The target is a DUF1971 domain-containing protein from Bradyrhizobium sp., or possibly one domain of it. Its binding site combines strand and loop surface with a little helix, and the binder was a 124-residue nanobody, numbered sequentially here. All binding outcomes below are predictions drawn from modelled complexes, not measurements.

Target sequence: MNEQSELWQAIPPGLPADVVAYGRTPDFTPQTLPAAFKSAHTTKSGVWGLIRVLEGRLSYHLELPHEGSKLVSAGETAPIPPNIPHRVAFVEGGRFFVEFFKKRNP

Starting nanobody: QVQLVESGGGLVQTGDSLRLSCAASGRTLSDYTIGWFRQAPGKERELVAAILWDMGIAYYADFAKGRFTISRDNAKNMLYLRMSSLKPEDTAVYYCAAMSMKKNNLSPGSFDYWGQGTQVTVSS

Here is the predicted structure of the unmutated complex.
Amino acid sequence: MNEQSELWQAIPPGLPADVVAYGRTPDFTPQTLPAAFKSAHTTKSGVWGLIRVLEGRLSYHLELPHEGSKLVSAGETAPIPPNIPHRVAFVEGGRFFVEFFKKRNP
Amino acid sequence: QVQLVESGGGLVQTGDSLRLSCAASGRTLSDYTIGWFRQAPGKERELVAAILWDMGIAYYADFAKGRFTISRDNAKNMLYLRMSSLKPEDTAVYYCAAMSMKKNNLSPGSFDYWGQGTQVTVSS
């Protein structure tokens, strides 16, 4: 059991084991990316996102006071924790979507 | 089954604003992306704007950016499209439509539920 941190403060390596997929965004390109994704925004409470890059490369940043950034290339993914401000931008064209996950109901 | 009923269409003049409404019923909307399409005579239906209901994420066609705003009222199960700076080329039947949030694109073929449409006519 890891007792070092109770709060998530960086981009984690993956999703928690106890979440399941329930939806997704449509695919985005530089032409279709919503303006809200280009500036600080959060997911809904209790909802994880998973960035799935299909083509090109995406920069993904957590906003202050959280520190974290990742370049996500085609075929790679990156998790978005709940309630953490973040933004994304295309580095060199591309296409990606976000898959949404929440805890399984009791 | 999702049932969708549009209202608010009509005849307006170039430069006017108009607000369309869509009443949704039948199921919890949190599992859907809901949006507006339009179809001018002799043309195919085209996306205007859509919103992922649960997350509130809005998507816009290029012609709509800066002029149209999609919004939702979760408590009333209402979808709105506020249209401003209207032009004659915005003349069309406007449809409310819904699709599962599991779909990967916003083409008309991805939308399973459609309203009857409301006519918007913009005169010069």

Initially, the nanobody's CDR2 covered target P26, F28, P34, F37, V47 and F100, with its D54 forming a hydrogen bond to Y22 and a salt bridge to K44. CDR3 ran along the target's Y22 to D27 stretch. Each trial modified the working design, meaning the best one so far.

When M101Y was introduced into CDR3, predicted binding declined sharply. The methionine had rested against target Y22 and G23, its backbone hydrogen-bonded to that of R24. The variant could not be placed reliably, so I can only infer that a rigid ring fitted this stretch less well than a flexible chain.

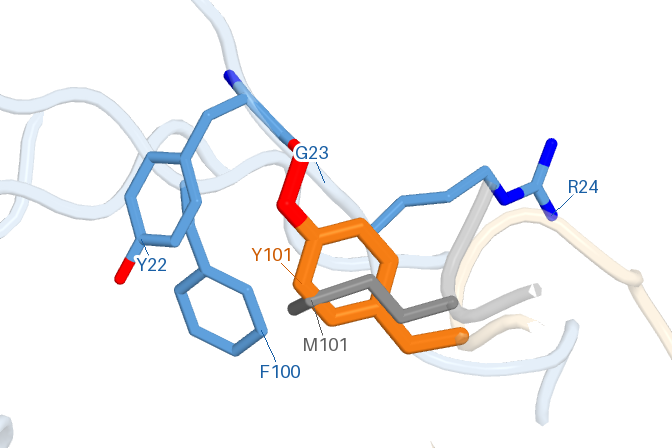
M101Y with target Y22, G23, R24 and F100; in the close-ups, the old side chain is gray, the new one orange and target residues blue. Throughout, dashed lines are the polar contacts of just the one model drawn; the text follows the consensus of the predictions, so the two can differ.

What Y59M did, in CDR2, was boost predicted binding. Tyrosine had touched target P26, F28 and P34; methionine kept P26 and F28, while binder I57 picked up P34. A slimmer, pliable side chain may have let the two neighbours share this nonpolar patch more comfortably. The variant became the working design.

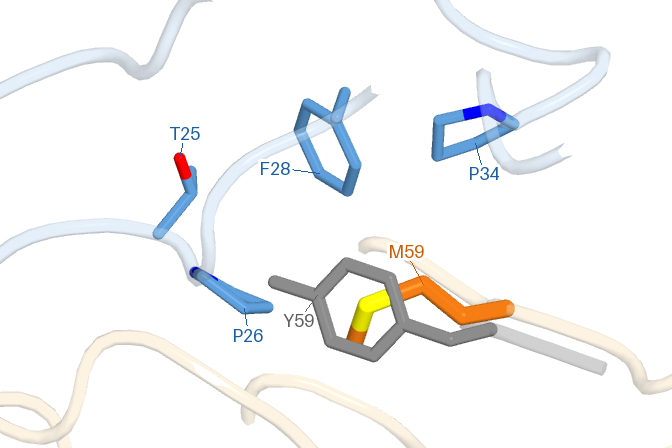
Y59M with target T25, P26, F28 and P34.

N105F, in CDR3, was expected to weaken the complex. Asparagine had only grazed target P26, and phenylalanine merely brushed P26 and D27, so the ring probably found nowhere to bury itself. Binder N104 gained contact and a hydrogen bond with target R24, which leaves the decline only partly explained.

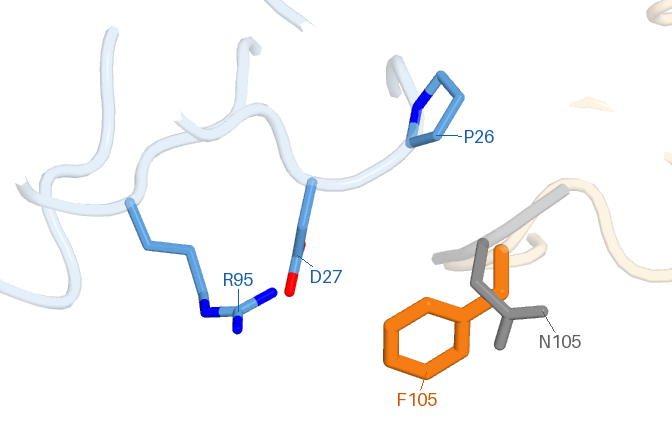
N105F with target P26, D27 and R95.

Introducing D54I into CDR2 greatly decreased predicted affinity. Isoleucine touched target K44, V47 and F100 but could not keep aspartate's salt bridge to K44, and binder M55 lost that lysine too. Binder I57 and M59 gained contacts with target A36 and P34, respectively, yet extra nonpolar contact apparently could not replace a well-placed charge pair.

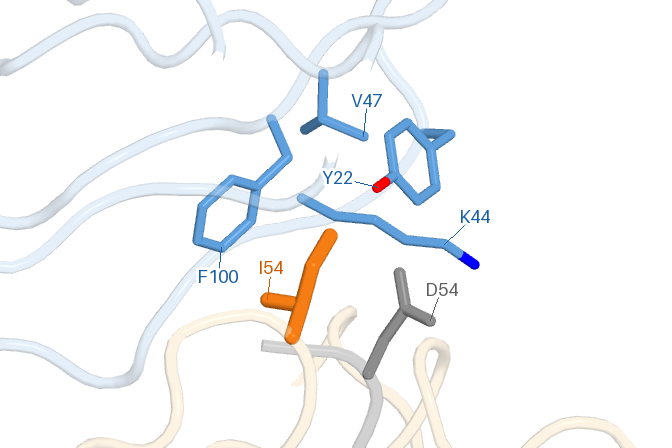
D54I with target Y22, K44, V47 and F100.

The D54E/I57F/A58S variant was predicted to bind much worse. Glutamate preserved the salt bridge to target K44, and S58, like alanine, only skimmed P34. F57 kept target F37 but traded P34 for H41, while binder K65 lost its hydrogen bond to the backbone of target Q31. Retaining the charge was not enough, though no single substitution could be blamed.

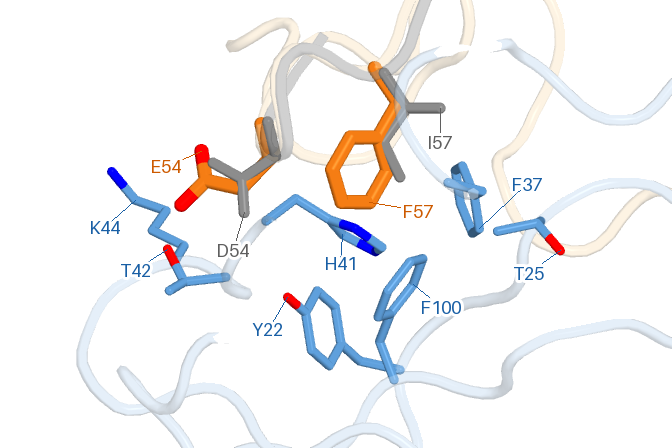
I57F and D54E with target Y22, F37, H41, K44 and F100.

When L52I/M55I/N104D went into the working design, predicted binding improved. Binder residue 52 moved from target F100 to T25, and residue 55 gave up T43, K44 and V47, keeping only F100. D104 retained the backbone hydrogen bond with target D27, although it put like charges close together. These contacts do not readily explain the gain; the β-branched isoleucines may have steadied CDR2, but neither was tested alone. All three substitutions were carried forward alongside Y59M.

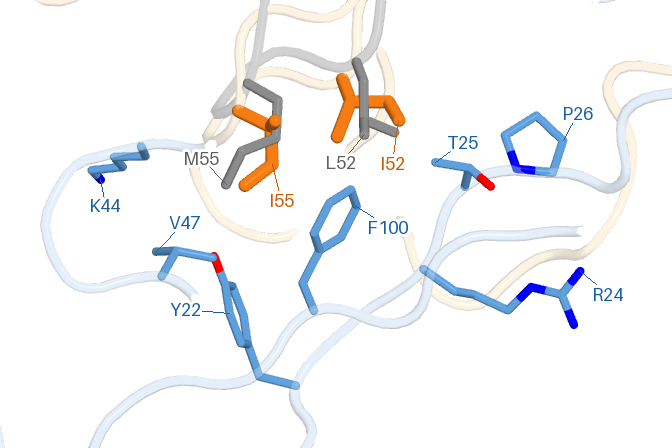
M55I and L52I with target Y22, T25, K44, V47 and F100.

What D54S/G56Q/D104G did was cut predicted binding severely. Serine lost both the hydrogen bond to target Y22 and the salt bridge to K44. Q56, like glycine, made no lasting contact, and G104 kept the backbone bond to target D27 while removing the nearby like charge. Given D54I, I suspect the missing carboxylate at 54, though the trial did not isolate it.

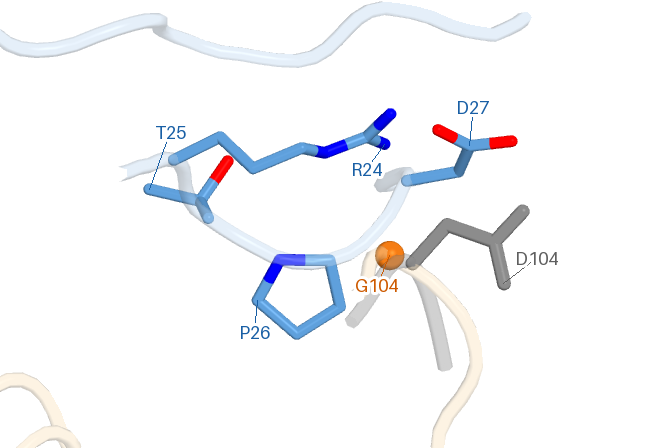
D104G with target R24, T25, P26 and D27.

I52L/I55F/N105Y was expected to weaken the complex greatly. The isoleucines had met target T25 and F100, with N105 at the fringe of P26, and the variant yielded no trustworthy complex. Leucine had served at 52 in the starting nanobody, so the new rings seem likelier causes.

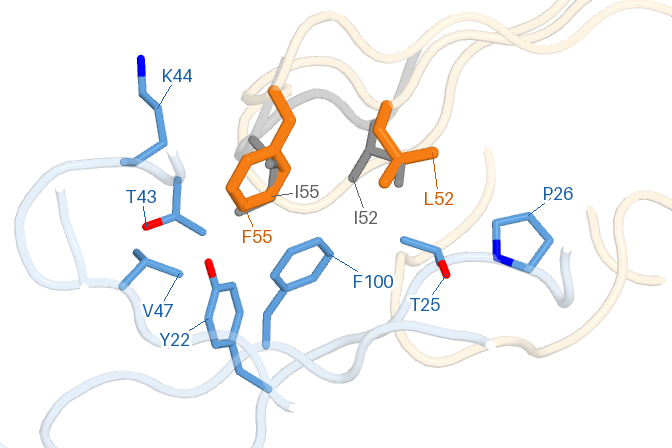
I55F and I52L with target Y22, T25, K44, V47 and F100.

Introducing L106Y into CDR3 decreased predicted affinity. Tyrosine lay against target P26, as leucine had. Binder I57, K102 and D104 gained contacts with target F100, Y22 and R24, respectively, but binder M101 lost target F100. The larger ring may have nudged the loops out of their preferred fit.

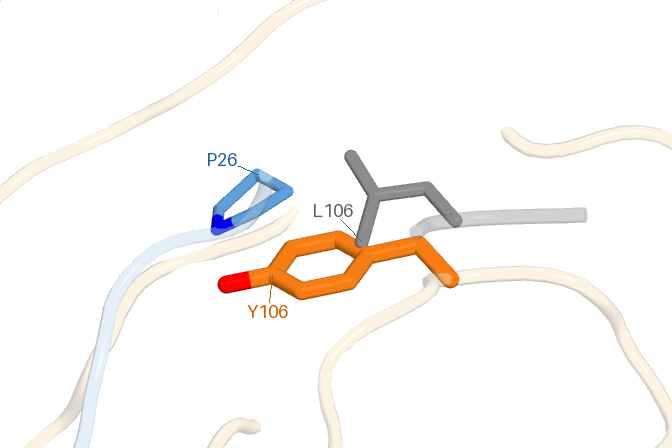
L106Y with target P26.

The L106G variant was predicted to bind far worse. Glycine removed the side chain that had covered target P26, and no dependable binding arrangement emerged. Lost nonpolar contact and a floppier CDR3 are both plausible reasons. Taken with the tyrosine result, this suggested a preference for a leucine-sized group.

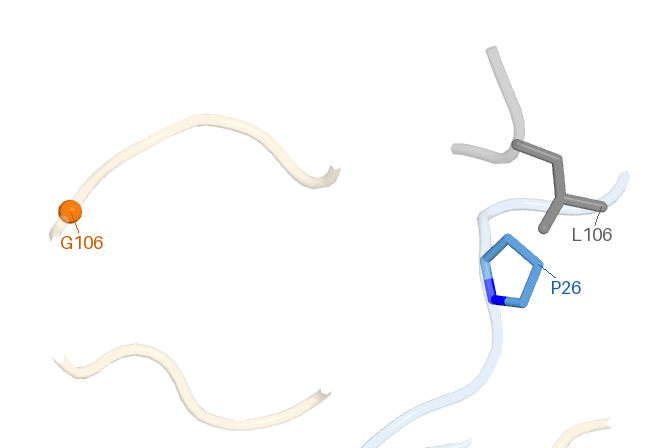
L106G with target P26, the variant laid onto the earlier design's pose.

When I52E/K103R/N105V was introduced, predicted binding fell steeply. Binder I52 had leaned on target T25, whereas K103 and N105 had only skirted the R24 to P26 segment. Burying a carboxylate in place of isoleucine could be costly, but the model settled on no clear complex with which to check that idea.

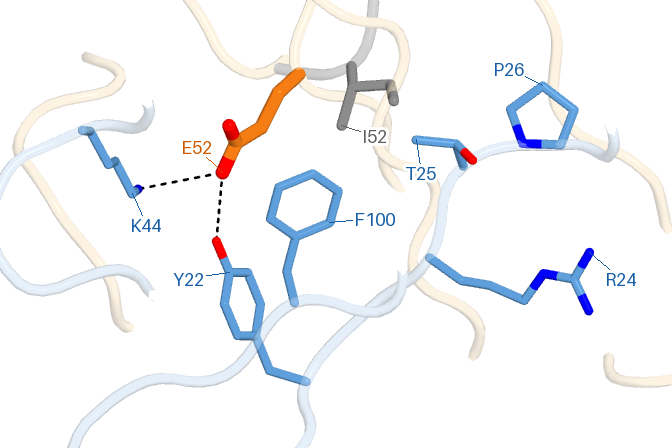
I52E with target Y22, R24, T25, P26, K44 and F100.

What D54H/I55L/L106Q did was reduce predicted binding drastically. It replaced the binder's partners for target Y22 and K44, for F100 and for P26 all at once, and the variant's placement was uncertain. Histidine lacks aspartate's negative charge and glutamine is more polar than leucine, so either might have contributed.

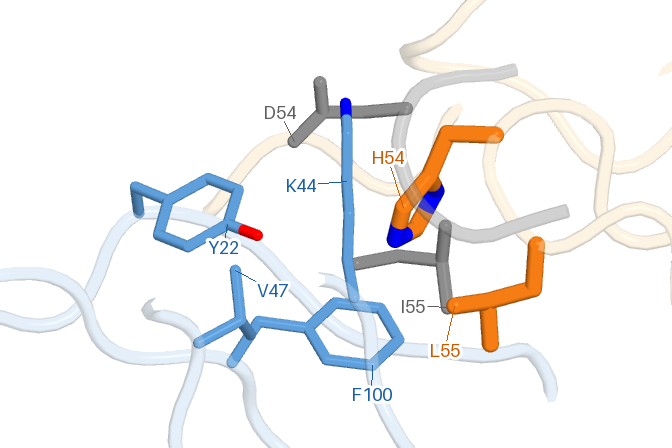
D54H and I55L with target Y22, K44, V47 and F100.

I55W/M59L/D104N was expected to leave the complex much weaker. Tryptophan reached beyond target F100 to T43 and V47, L59 exchanged P26 for P34 while keeping F28, and N104 preserved the backbone bond to D27. Meanwhile, binder D54 lost its hydrogen bond to target Y22, and binder M101 lost Y22 and G23. The broader reach at 55 may have come at the expense of that strand.

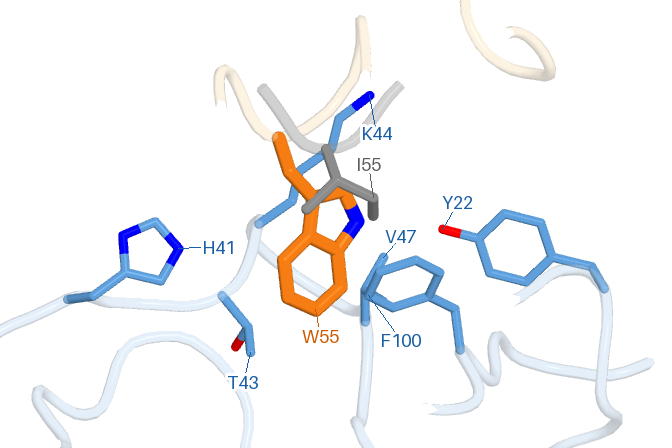
I55W with target Y22, T43, K44, V47 and F100.

Introducing D54L/K102Y/K103N lowered predicted affinity a great deal. The binder's lysines had made only glancing contact along target Y22 to P26, whereas D54 had bonded to Y22 and K44. No credible complex was obtained. Leucine can make neither bond, which fits the D54I result, although the CDR3 changes may also have mattered.

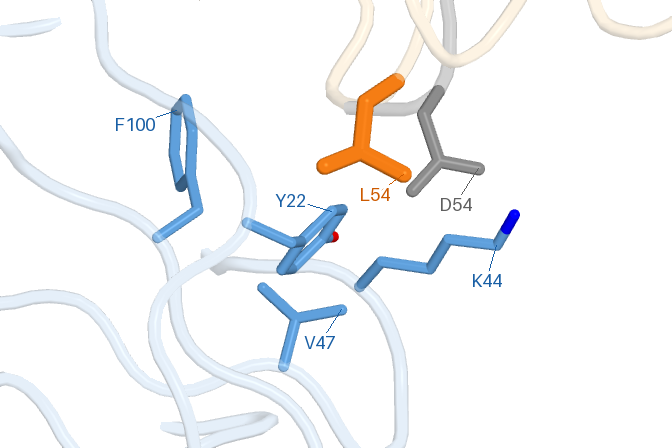
D54L with target Y22, K44, V47 and F100.

The M101F/D104S/L106R variant bound much worse in the prediction. It adopted a different pose, in which F101 touched target Y22, G23 and R24 but lacked methionine's contact with F100 and its backbone bond to R24. Neither S104 nor R106 held onto the target. CDR3 had thus lost its backbone pairing, though which substitution displaced it was unclear.

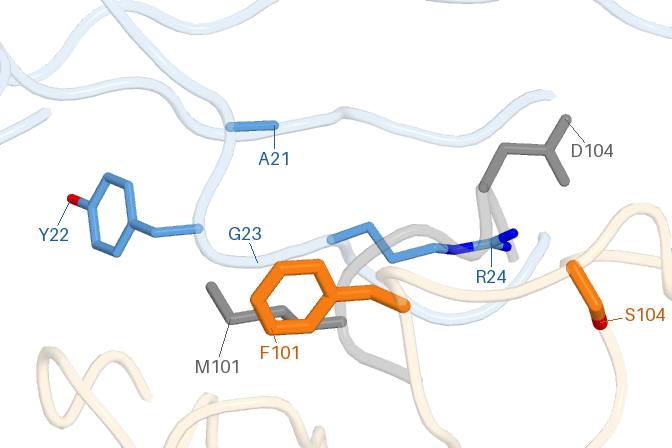
M101F and D104S with target A21, Y22, G23 and R24, the old binder laid onto the new pose.

When D54Y/I55Y/K102H was introduced, predicted binding dropped heavily. Adjacent tyrosines replaced the aspartate that had engaged target Y22 and K44 and the isoleucine beside F100, while binder K102 had been peripheral. Crowding and the lost charge are reasonable suspects, but the modelled position was too doubtful to show either.

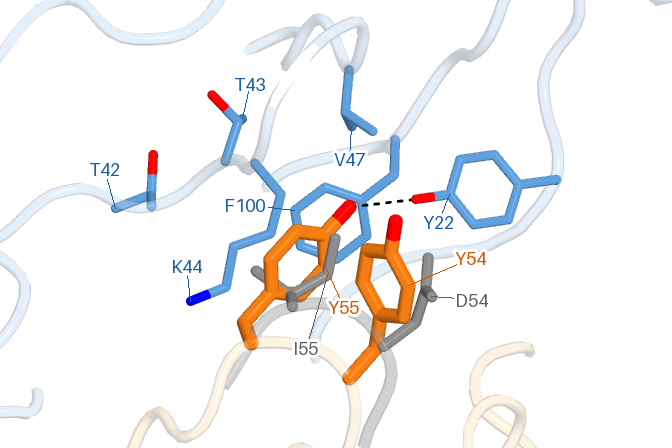
I55Y and D54Y with target Y22, T43, K44, V47 and F100.

What I55Y/G56L/L106I did was reduce predicted binding greatly. Y55 spread across target T25, F37, H41 to T43, V98 and F100 and hydrogen-bonded to H86, while L56 reached K44 and I106 only brushed P26. The pose shifted: binder I52 and W53 gained contacts, but D54 no longer lay snugly against target K44, M59 lost P26 and M101 lost G23. The many new contacts apparently did not repay disturbing the old ones.

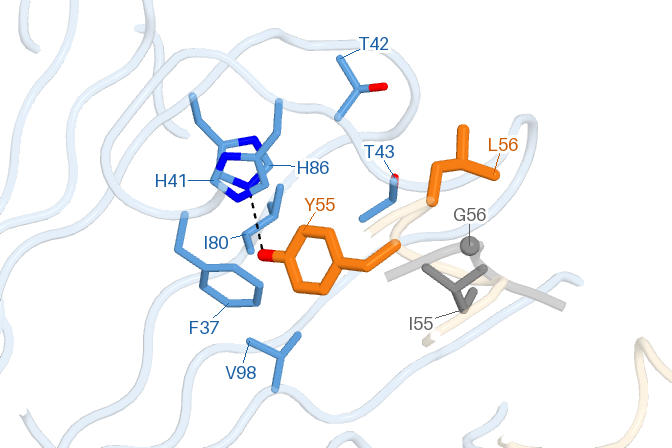
I55Y and G56L with target F37, H41, T42, T43, H86 and V98.

I55W/I57M/A58G was expected to weaken the complex substantially. Tryptophan again added target T43 and V47, M57 kept F37 but swapped P34 for F28, and G58 remained marginal to P34. Binder I52 also gained target F100. The contacts offer no obvious cause, although glycine could have loosened CDR2.

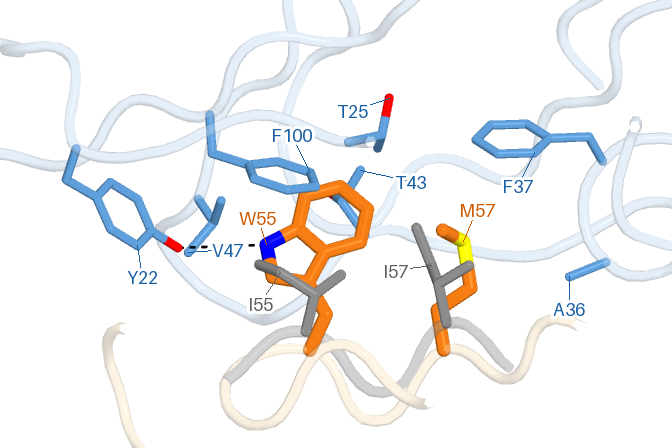
I55W and I57M with target Y22, F37, T43, V47 and F100.

The best design overall was therefore L52I/M55I/Y59M/N104D, with a confidently modelled interface and far better predicted binding than the starting nanobody.

Final sequence: QVQLVESGGGLVQTGDSLRLSCAASGRTLSDYTIGWFRQAPGKERELVAAIIWDIGIAMYADFAKGRFTISRDNAKNMLYLRMSSLKPEDTAVYYCAAMSMKKDNLSPGSFDYWGQGTQVTVSS

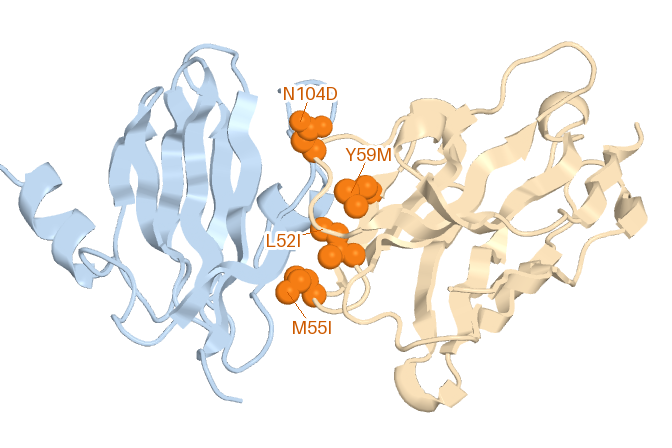
The whole final complex, with the target pale blue, the binder pale orange and side chains that differ from the start as orange spheres.

For this target, the predictions favor a CDR2 with aspartate at 54, pairing with target K44 and Y22, flanked by moderately sized nonpolar side chains. These were isoleucines at 52, 55 and 57, against target T25, F100 and P34/F37, respectively, and methionine at 59, over P26 and F28. In CDR3, they favor methionine at 101 beside target Y22, G23 and F100, leucine at 106 on P26, and backbone hydrogen bonds from 101 and 104 to target R24 and D27. Aspartate at 104 belonged to the best combination, but its own contribution remained unresolved.

The predictions argue against replacing binder D54, stripping the side chain from 106, or putting aromatic rings at 101, 105 or 106. Rings at 55 also fared poorly, though always alongside other substitutions. Extra contacts were a poor guide here, and the modelled complexes favored modest side chains that preserved the salt bridge and the backbone pairing.